# An antibody Fv against a Chloroflexota TfoX/Sxy family protein

Target sequence: MRGDLVKLRNIGAKSAAKLADIGVTSSSQLAEMGAVEAYRRLRSQRDVNIAMLWALQGALLDLPWYDLPPDIKQALLDELAEQPSAPDAQF

Starting Fv, numbered sequentially along its heavy (H:) and light (L:) chains: VH: DVQLVESGGGLVQPGGSRKLSCAASGFTFSDHDMHWVRQAPEKGLEWVAYIRRDGSIKYYADTVKGRFTISRDNPKNTLFLQMTSLRSEDTAMYYCARTVPDEDGPRLLRLVWGAGTTVTVSS VL: DIQLTQSPASLAVSLGQRVTISCRASESVTEYGLSYLQWYQQKPGQPPKLLIYAASNLESGVPARFSGSGSGTDFSLNIHPVEEDDIAMYFCQQERGGRLTFGGGTKLEIK

Predicted starting complex, target first:
């Protein structure tokens, strides 16, 4: 299963290792968690930037992270701005 | 040991046609998106066309749209550029280039280039 | 498409001097702190070679005398000290939105 993530577009060995640290070791686990939630868990680590969000969503859509459509990027940013828990937990 | 070898260039008359090929070796060709980029003798580099690794998505520069068709034969590890209605401004060295996904996260697109083949459009 | 304008078109300098090459984009190529801009070196008879990616990151194997800076619409490639091996054409390239465009190039010669 460890090689499964590196077969996804945009995901290499280092990105796969970061995903493993948050409990994602397969493409199906990444798809279940979704790009925004995976990015939220990863961004507490140093040196993770917004392009990781593009890379994760592109991995799920089989698109290069640099060619993610602007409307998809905006939808990801809108979701990222929402609180991950209860609606009343907005900060 | 990654190699991209272009062929099919040469002299062609205005309005003519030419099909370029790019033979790939040293990597799994079907895993990579591919580009054509050209360089005119007195100008810089110009992106020409893109094709997704499975061939399902293609994009073209406005300067060639409607005249050029990018395609690929994954079983034969070959990329193609079919050029028609050629003009003098299409005279250039044509490179095929593959994408290299950034294994360390988003280090951006890093193209690996072939050696190029020259197309000269002259009457 | 985003146009890239390089300056100067050519220059000649003495060995050991500093060179600065400018690249200006017709619209921003920076998105949330990430600049979609690369610098390439091309020697005669060879395909382009990547020097700098994401405006300021040195590609592996490229000498530290090369550096890049800038964001938004204005970018620079710096070479210091210039060595004989640096005789080449230099191009900026952007890829915001997945469509590649290149600067017109800068020819560097040694006096």

All structures and binding changes here were predicted by computation, not measured in the lab.

## Round 1: H:aspartate 33 to histidine, H:leucine 108 to glutamate

This pair was predicted to be unfavorable for binding. In the starting design, the first parent, H:Asp33 formed a salt bridge with target Arg9, and H:Leu108 lay against target Trp65. The variant could not be placed reliably, so loss of the bridge was only a possible cause.

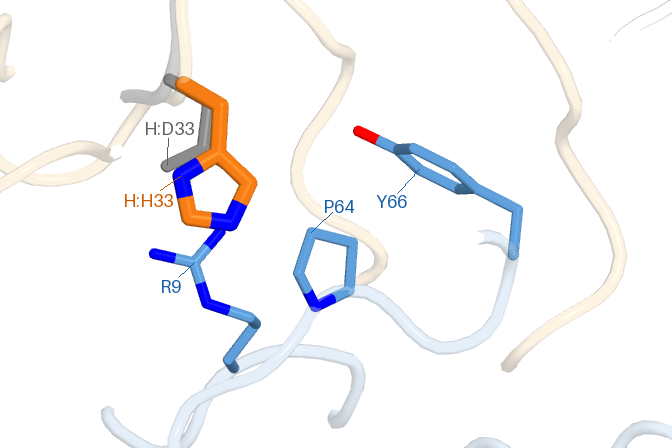
H:aspartate 33 to histidine, overlaid on the parent's pose, with the old side chain gray, the new orange, and target Arg9, Pro64 and Tyr66 blue. In every panel, a dashed line is a polar contact in that particular model; the text goes by what most predictions agree on, which may be fewer bonds.

## Round 2: L:glutamate 31 to valine, L:leucine 34 to methionine, L:glycine 98 to asparagine

Introducing these substitutions gave looser predicted binding. L:Glu31 had paired with target Lys73, L:Leu34 had touched target Ala51 and Trp65, and L:Gly98 had shared a backbone hydrogen bond with target Tyr66. Without a dependable structure for the variant, the cause remained open.

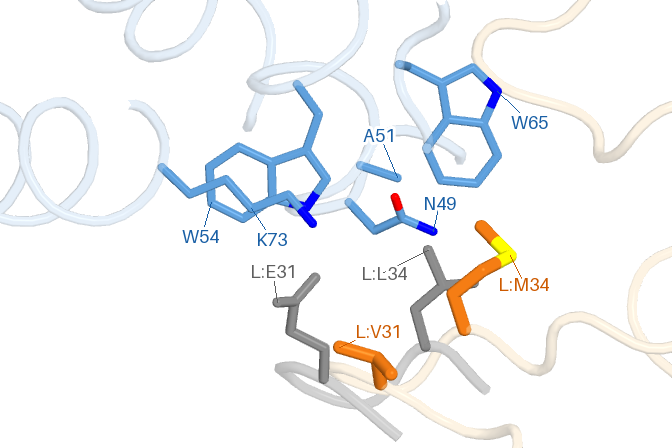
L:leucine 34 to methionine and L:glutamate 31 to valine, with target Ala51, Trp54, Trp65 and Lys73.

## Round 3: H:leucine 108 to alanine

For the alanine variant, predicted binding strength grew, and it became the parent. The smaller side chain only grazed target Trp65, where leucine had packed, and L:Tyr32 lost contact with target Ile50. These losses did not explain the gain.

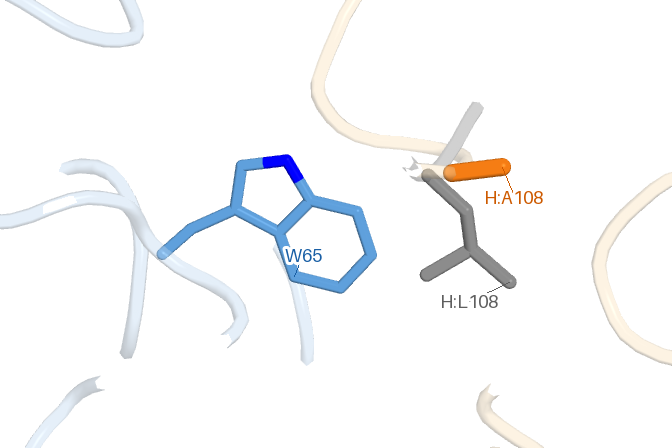
H:leucine 108 to alanine, with target Trp65.

## Round 4: H:glutamate 103 to aspartate, H:glycine 105 to aspartate

Given both aspartates, the binder was expected to bind better, and they were carried forward. H:Glu103's backbone hydrogen bond with target Lys14 gave way to glancing contacts, while H:Asp105 found no steady partner.

Their neighbors H:Asp102 and H:Asp104 gained hydrogen bonds to the target backbone at Asn10 and Gly12, respectively, although H:Asp104 lost its salt bridge with target Lys14. The benefit may have come from reseating the CDR-H3 loop.

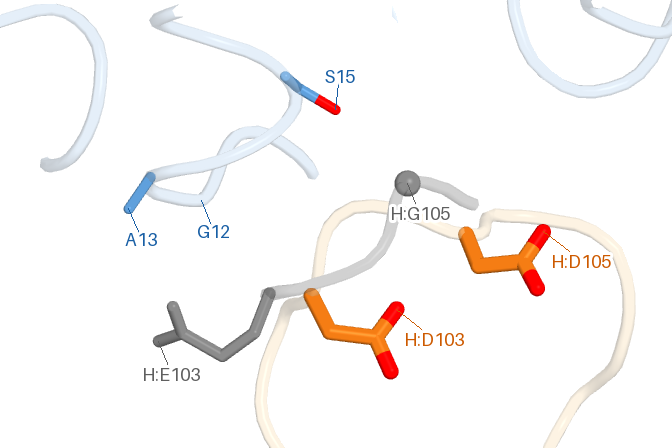
H:glutamate 103 and H:glycine 105 to aspartate, with target Gly12, Ala13 and Ser15.

## Round 5: H:proline 101 to tyrosine, L:glycine 98 to leucine

The prediction for this pair was unfavorable, and it was dropped. Where proline had made no stable contact, H:Tyr101 lay against target Arg9, Asn10, Trp65 and Tyr66. L:Leu98 reached target Tyr66 and Asp67. However, the hydrogen bonds just gained by H:Asp102 and H:Asp104 disappeared, perhaps outweighing the added packing.

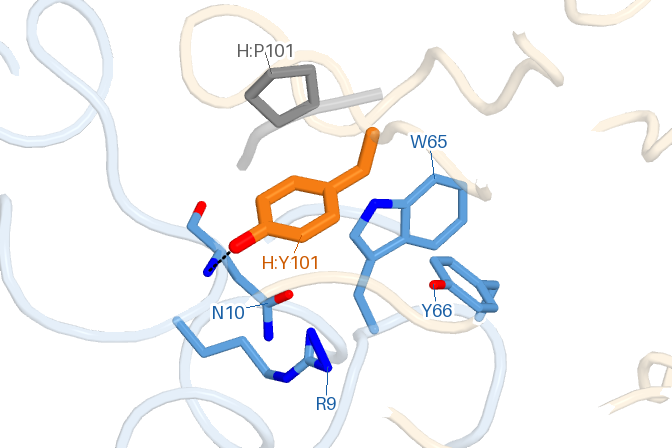
H:proline 101 to tyrosine, with the parent overlaid on the new pose, beside target Arg9, Asn10, Trp65 and Tyr66.

## Round 6: H:proline 101 to tyrosine

Introducing the tyrosine alone loosened predicted binding. It hydrogen-bonded to target Arg9 and met target Pro64, Trp65 and Tyr66, but the binder shifted and H:Asp102 again let go of target Asn10. In this parent, accommodating the ring apparently cost more than it returned.

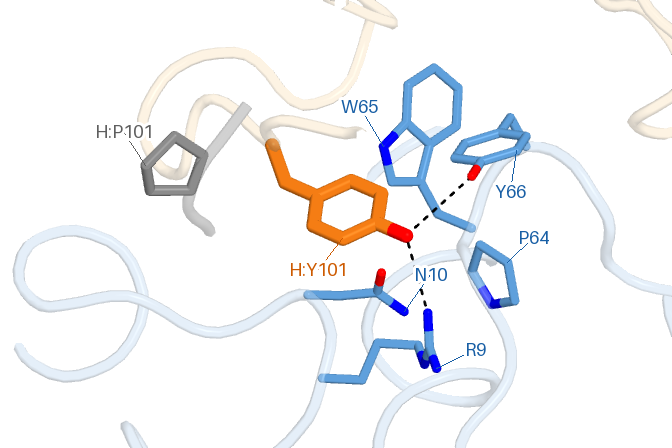
H:proline 101 to tyrosine, with the parent overlaid on the new pose, beside target Arg9, Pro64, Trp65 and Tyr66.

## Round 7: H:proline 106 to tyrosine, H:arginine 107 to leucine, L:tyrosine 36 to phenylalanine

For this variant, modelled binding strength shrank. H:Tyr106 kept proline's contacts with target Ala51, Met52, Ala55 and Trp65 and added hydrogen bonds to target Asn10 and Ser15. H:Leu107, like the arginine, hardly engaged.

Lacking a hydroxyl, L:Phe36 lost the hydrogen bond to target Trp54. The binder also moved, breaking the bonds from H:Arg52 and H:Tyr59 to target Asp67. Either loss could have mattered.

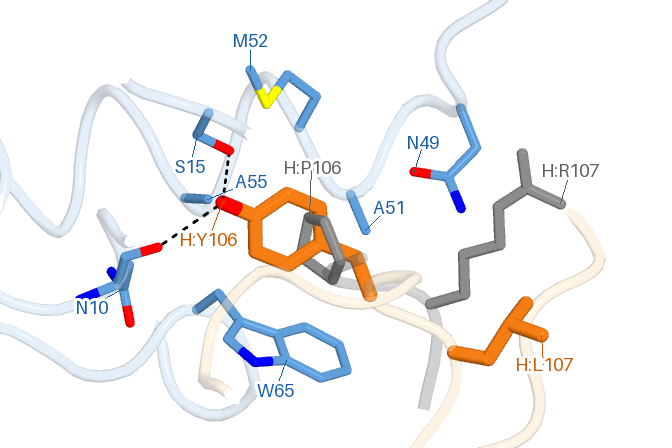
H:proline 106 to tyrosine and H:arginine 107 to leucine, with target Asn10, Ser15, Met52 and Trp65.

## Round 8: H:threonine 99 to isoleucine, H:arginine 107 to tyrosine, H:leucine 109 to asparagine

With these substitutions, the binder was predicted to bind better and became the parent. H:Ile99 and H:Asn109 rested against target Tyr66, as their predecessors had. Unlike the loosely engaged arginine, H:Tyr107 covered target Ala51, Met52, Ala55 and Trp65 and hydrogen-bonded to target Ser15 and the Asn10 backbone.

Tyrosine suits such a nonpolar patch with a polar rim, though its contribution was not isolated. H:Tyr50 also gained a hydrogen bond to target Tyr66.

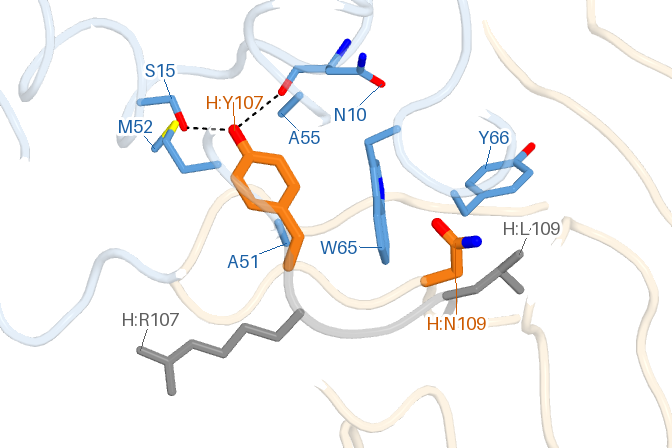
H:arginine 107 to tyrosine and H:leucine 109 to asparagine, with target Asn10, Ser15, Met52, Trp65 and Tyr66.

## Round 9: H:aspartate 103 to glutamate

Restoring glutamate was computed to be unfavorable, so aspartate stayed. By now H:Asp103 hydrogen-bonded to the target backbone from Gly12 through Ser15, whereas glutamate merely brushed that stretch. A target helix begins there, and a helix's first turn exposes backbone NH groups that welcome a carboxylate. The extra methylene probably spoiled this capping geometry.

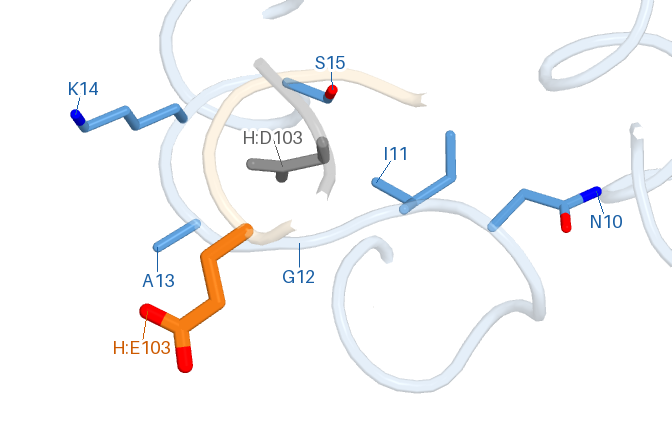
H:aspartate 103 to glutamate, with target Asn10 through Ser15.

## Round 10: H:arginine 53 to lysine, L:glycine 98 to aspartate

Introducing this pair gave far looser predicted binding. In CDR-H2, H:Lys53 lost arginine's salt bridge with target Asp62 yet stayed near the positive target Arg9, plausibly leaving repulsion without compensation. L:Asp98 made no lasting contact, where glycine had skimmed target Tyr66. H:Asp103 also lost contacts with target Ser15.

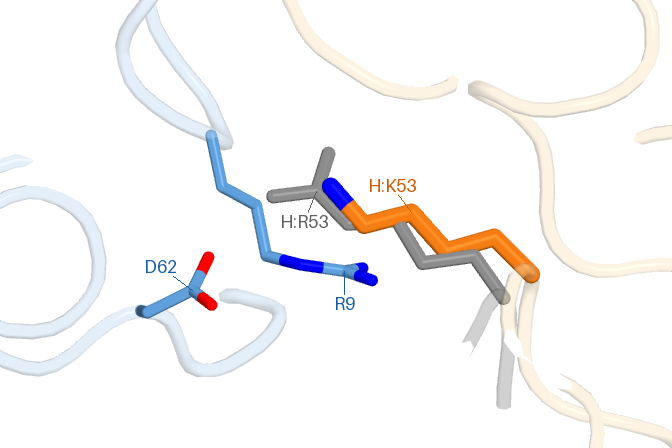
H:arginine 53 to lysine, with target Arg9 and Asp62.

## Round 11: L:glycine 98 to glutamate

For the glutamate variant, predicted binding strength fell. L:Glu98 lost glycine's faint contact with target Tyr66, and H:Asp103 no longer packed against target Ser15. Repulsion from target Asp67 might have disfavored both acids tried here, but no contact showed this directly.

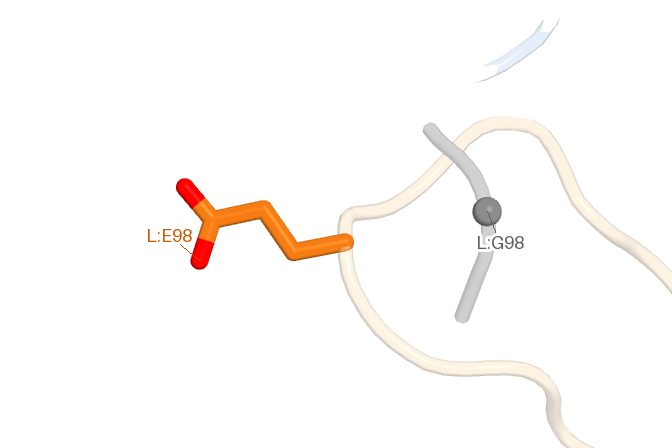
L:glycine 98 to glutamate, with the parent overlaid on the new pose and no target residue near enough to draw.

## Round 12: H:proline 101 to tyrosine, H:proline 106 to glutamine, L:glycine 98 to leucine

Given these substitutions, the binder was expected to bind better, and all were kept. Each replaced a residue that had scarcely reached the target. H:Tyr101 met target Asn10, Trp65 and Tyr66, and L:Leu98 met target Tyr66 and Asp67. H:Gln106 touched target Asn49 and hydrogen-bonded to the backbone of target Asp47. Meanwhile, H:Asp104 switched its salt bridge from target Lys14 to Lys18.

The same tyrosine and leucine had lowered predicted binding in round 5. The glutamine, the loop inherited from round 8, or both may have made the difference.

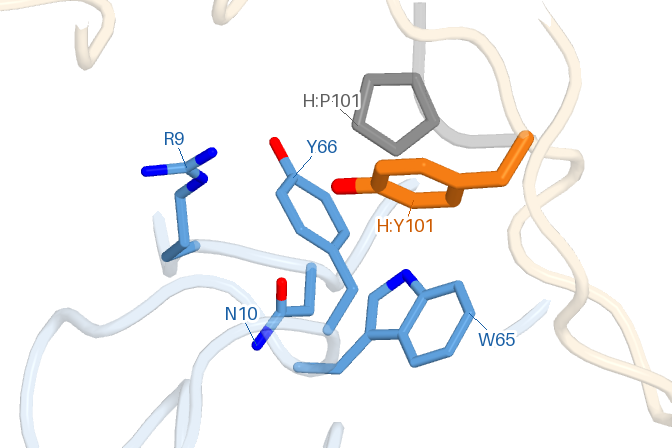
H:proline 101 to tyrosine, with target Arg9, Asn10, Trp65 and Tyr66.

## Round 13: H:arginine 52 to leucine

Leucine here was predicted to be strongly unfavorable. It preserved packing against target Pro64 but lost the salt bridge with target Asp67, and H:Tyr59 stopped packing against that aspartate. This single substitution suggested that nonpolar bulk could not replace arginine's charged tip.

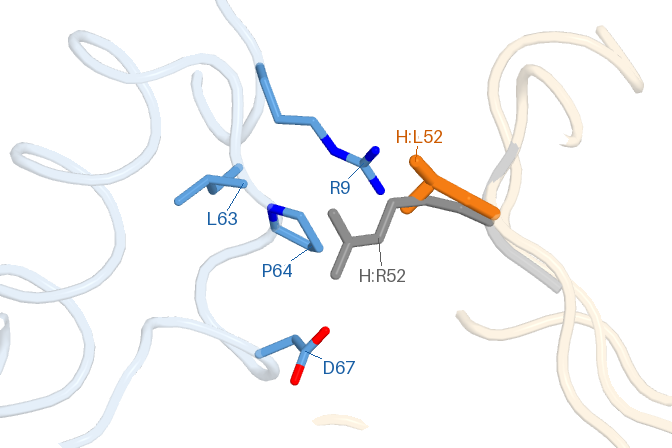
H:arginine 52 to leucine, with target Arg9, Leu63, Pro64 and Asp67.

## Round 14: H:tyrosine 59 to serine, H:aspartate 102 to asparagine, H:aspartate 103 to threonine

Introducing these substitutions loosened modelled binding greatly. H:Ser59 lost tyrosine's hydrogen bond and packing with target Asp67. H:Thr103 bonded to target Asn10, Gly12 and Ser15 but gave up aspartate's bonds to target Ala13 and Lys14. H:Asn102 gained packing against target Asn10 and Gly12. The weakened helix cap and the loss at target Asp67 were both plausible causes.

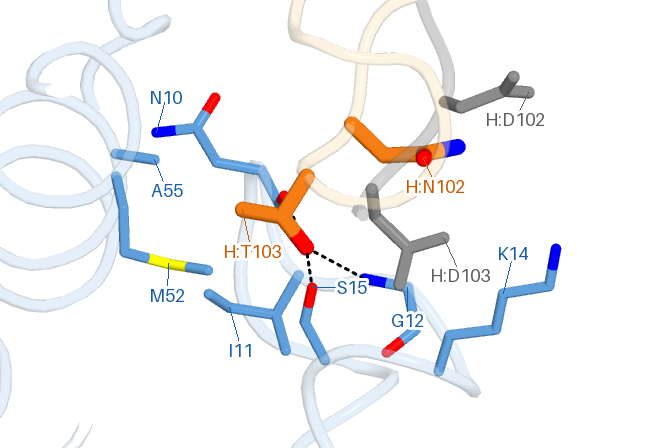
H:aspartate 103 to threonine and H:aspartate 102 to asparagine, with target Asn10, Gly12, Lys14 and Ser15.

## Round 15: L:glutamate 31 to methionine

For the methionine variant, predicted binding strength shrank. In CDR-L1, glutamate had paired with target Lys73 and leaned on target Trp54, whereas methionine only skimmed target Ile50 and Trp54. The site appeared to prefer a negative charge.

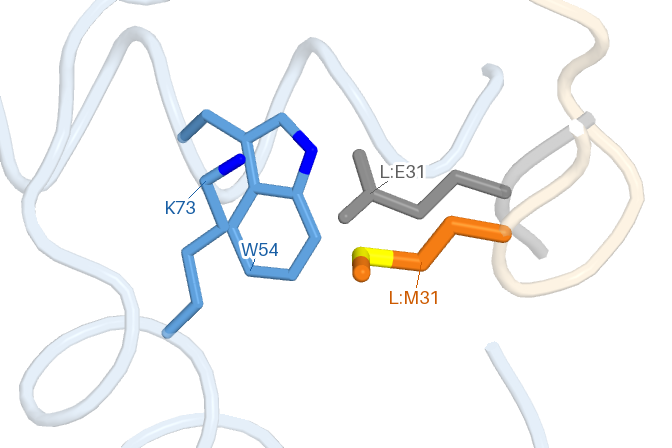
L:glutamate 31 to methionine, with target Trp54 and Lys73.

## The final design

The round 12 variant was best overall and was predicted to bind far better than the start. It combined the substitutions of rounds 3, 4, 8 and 12.

Final sequence: VH: DVQLVESGGGLVQPGGSRKLSCAASGFTFSDHDMHWVRQAPEKGLEWVAYIRRDGSIKYYADTVKGRFTISRDNPKNTLFLQMTSLRSEDTAMYYCARIVYDDDDQYANRLVWGAGTTVTVSS VL: DIQLTQSPASLAVSLGQRVTISCRASESVTEYGLSYLQWYQQKPGQPPKLLIYAASNLESGVPARFSGSGSGTDFSLNIHPVEEDDIAMYFCQQERGLRLTFGGGTKLEIK

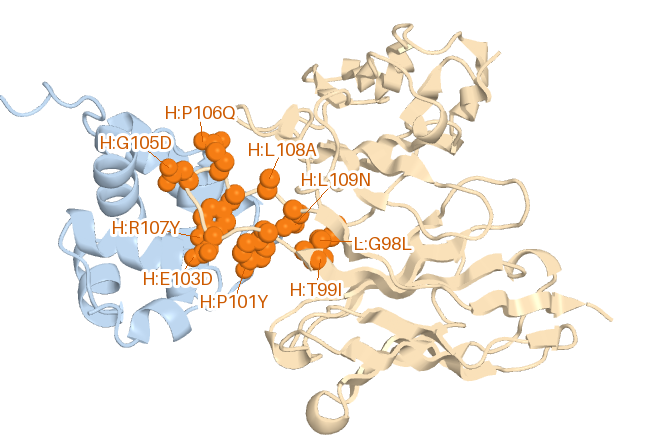
The final complex, with the target pale blue, the binder pale orange, and side chains that differ from the start as orange spheres.

## What the predictions favored

The predictions favored matched charges: H:Arg52 with target Asp67, H:Arg53 with target Asp62, and L:Glu31 with target Lys73. They also favored a short carboxylate, H:Asp103, against the target backbone from Gly12 to Ser15. Single substitutions supported all of these except H:Arg53.

Combined substitutions pointed, less certainly, to H:Asp33 beside target Arg9, H:Tyr59 beside target Asp67, and H:Tyr107 on the patch around target Met52. Bulky H:Tyr101 and L:Leu98 near target Tyr66 were favored only alongside a remodelled loop that included polar H:Gln106. Small H:Ala108 was preferred to leucine.

The changes to avoid were neutralizing the paired charges, lengthening H:Asp103, placing an acid at L:98, and adding bulk at H:101 without the accompanying changes.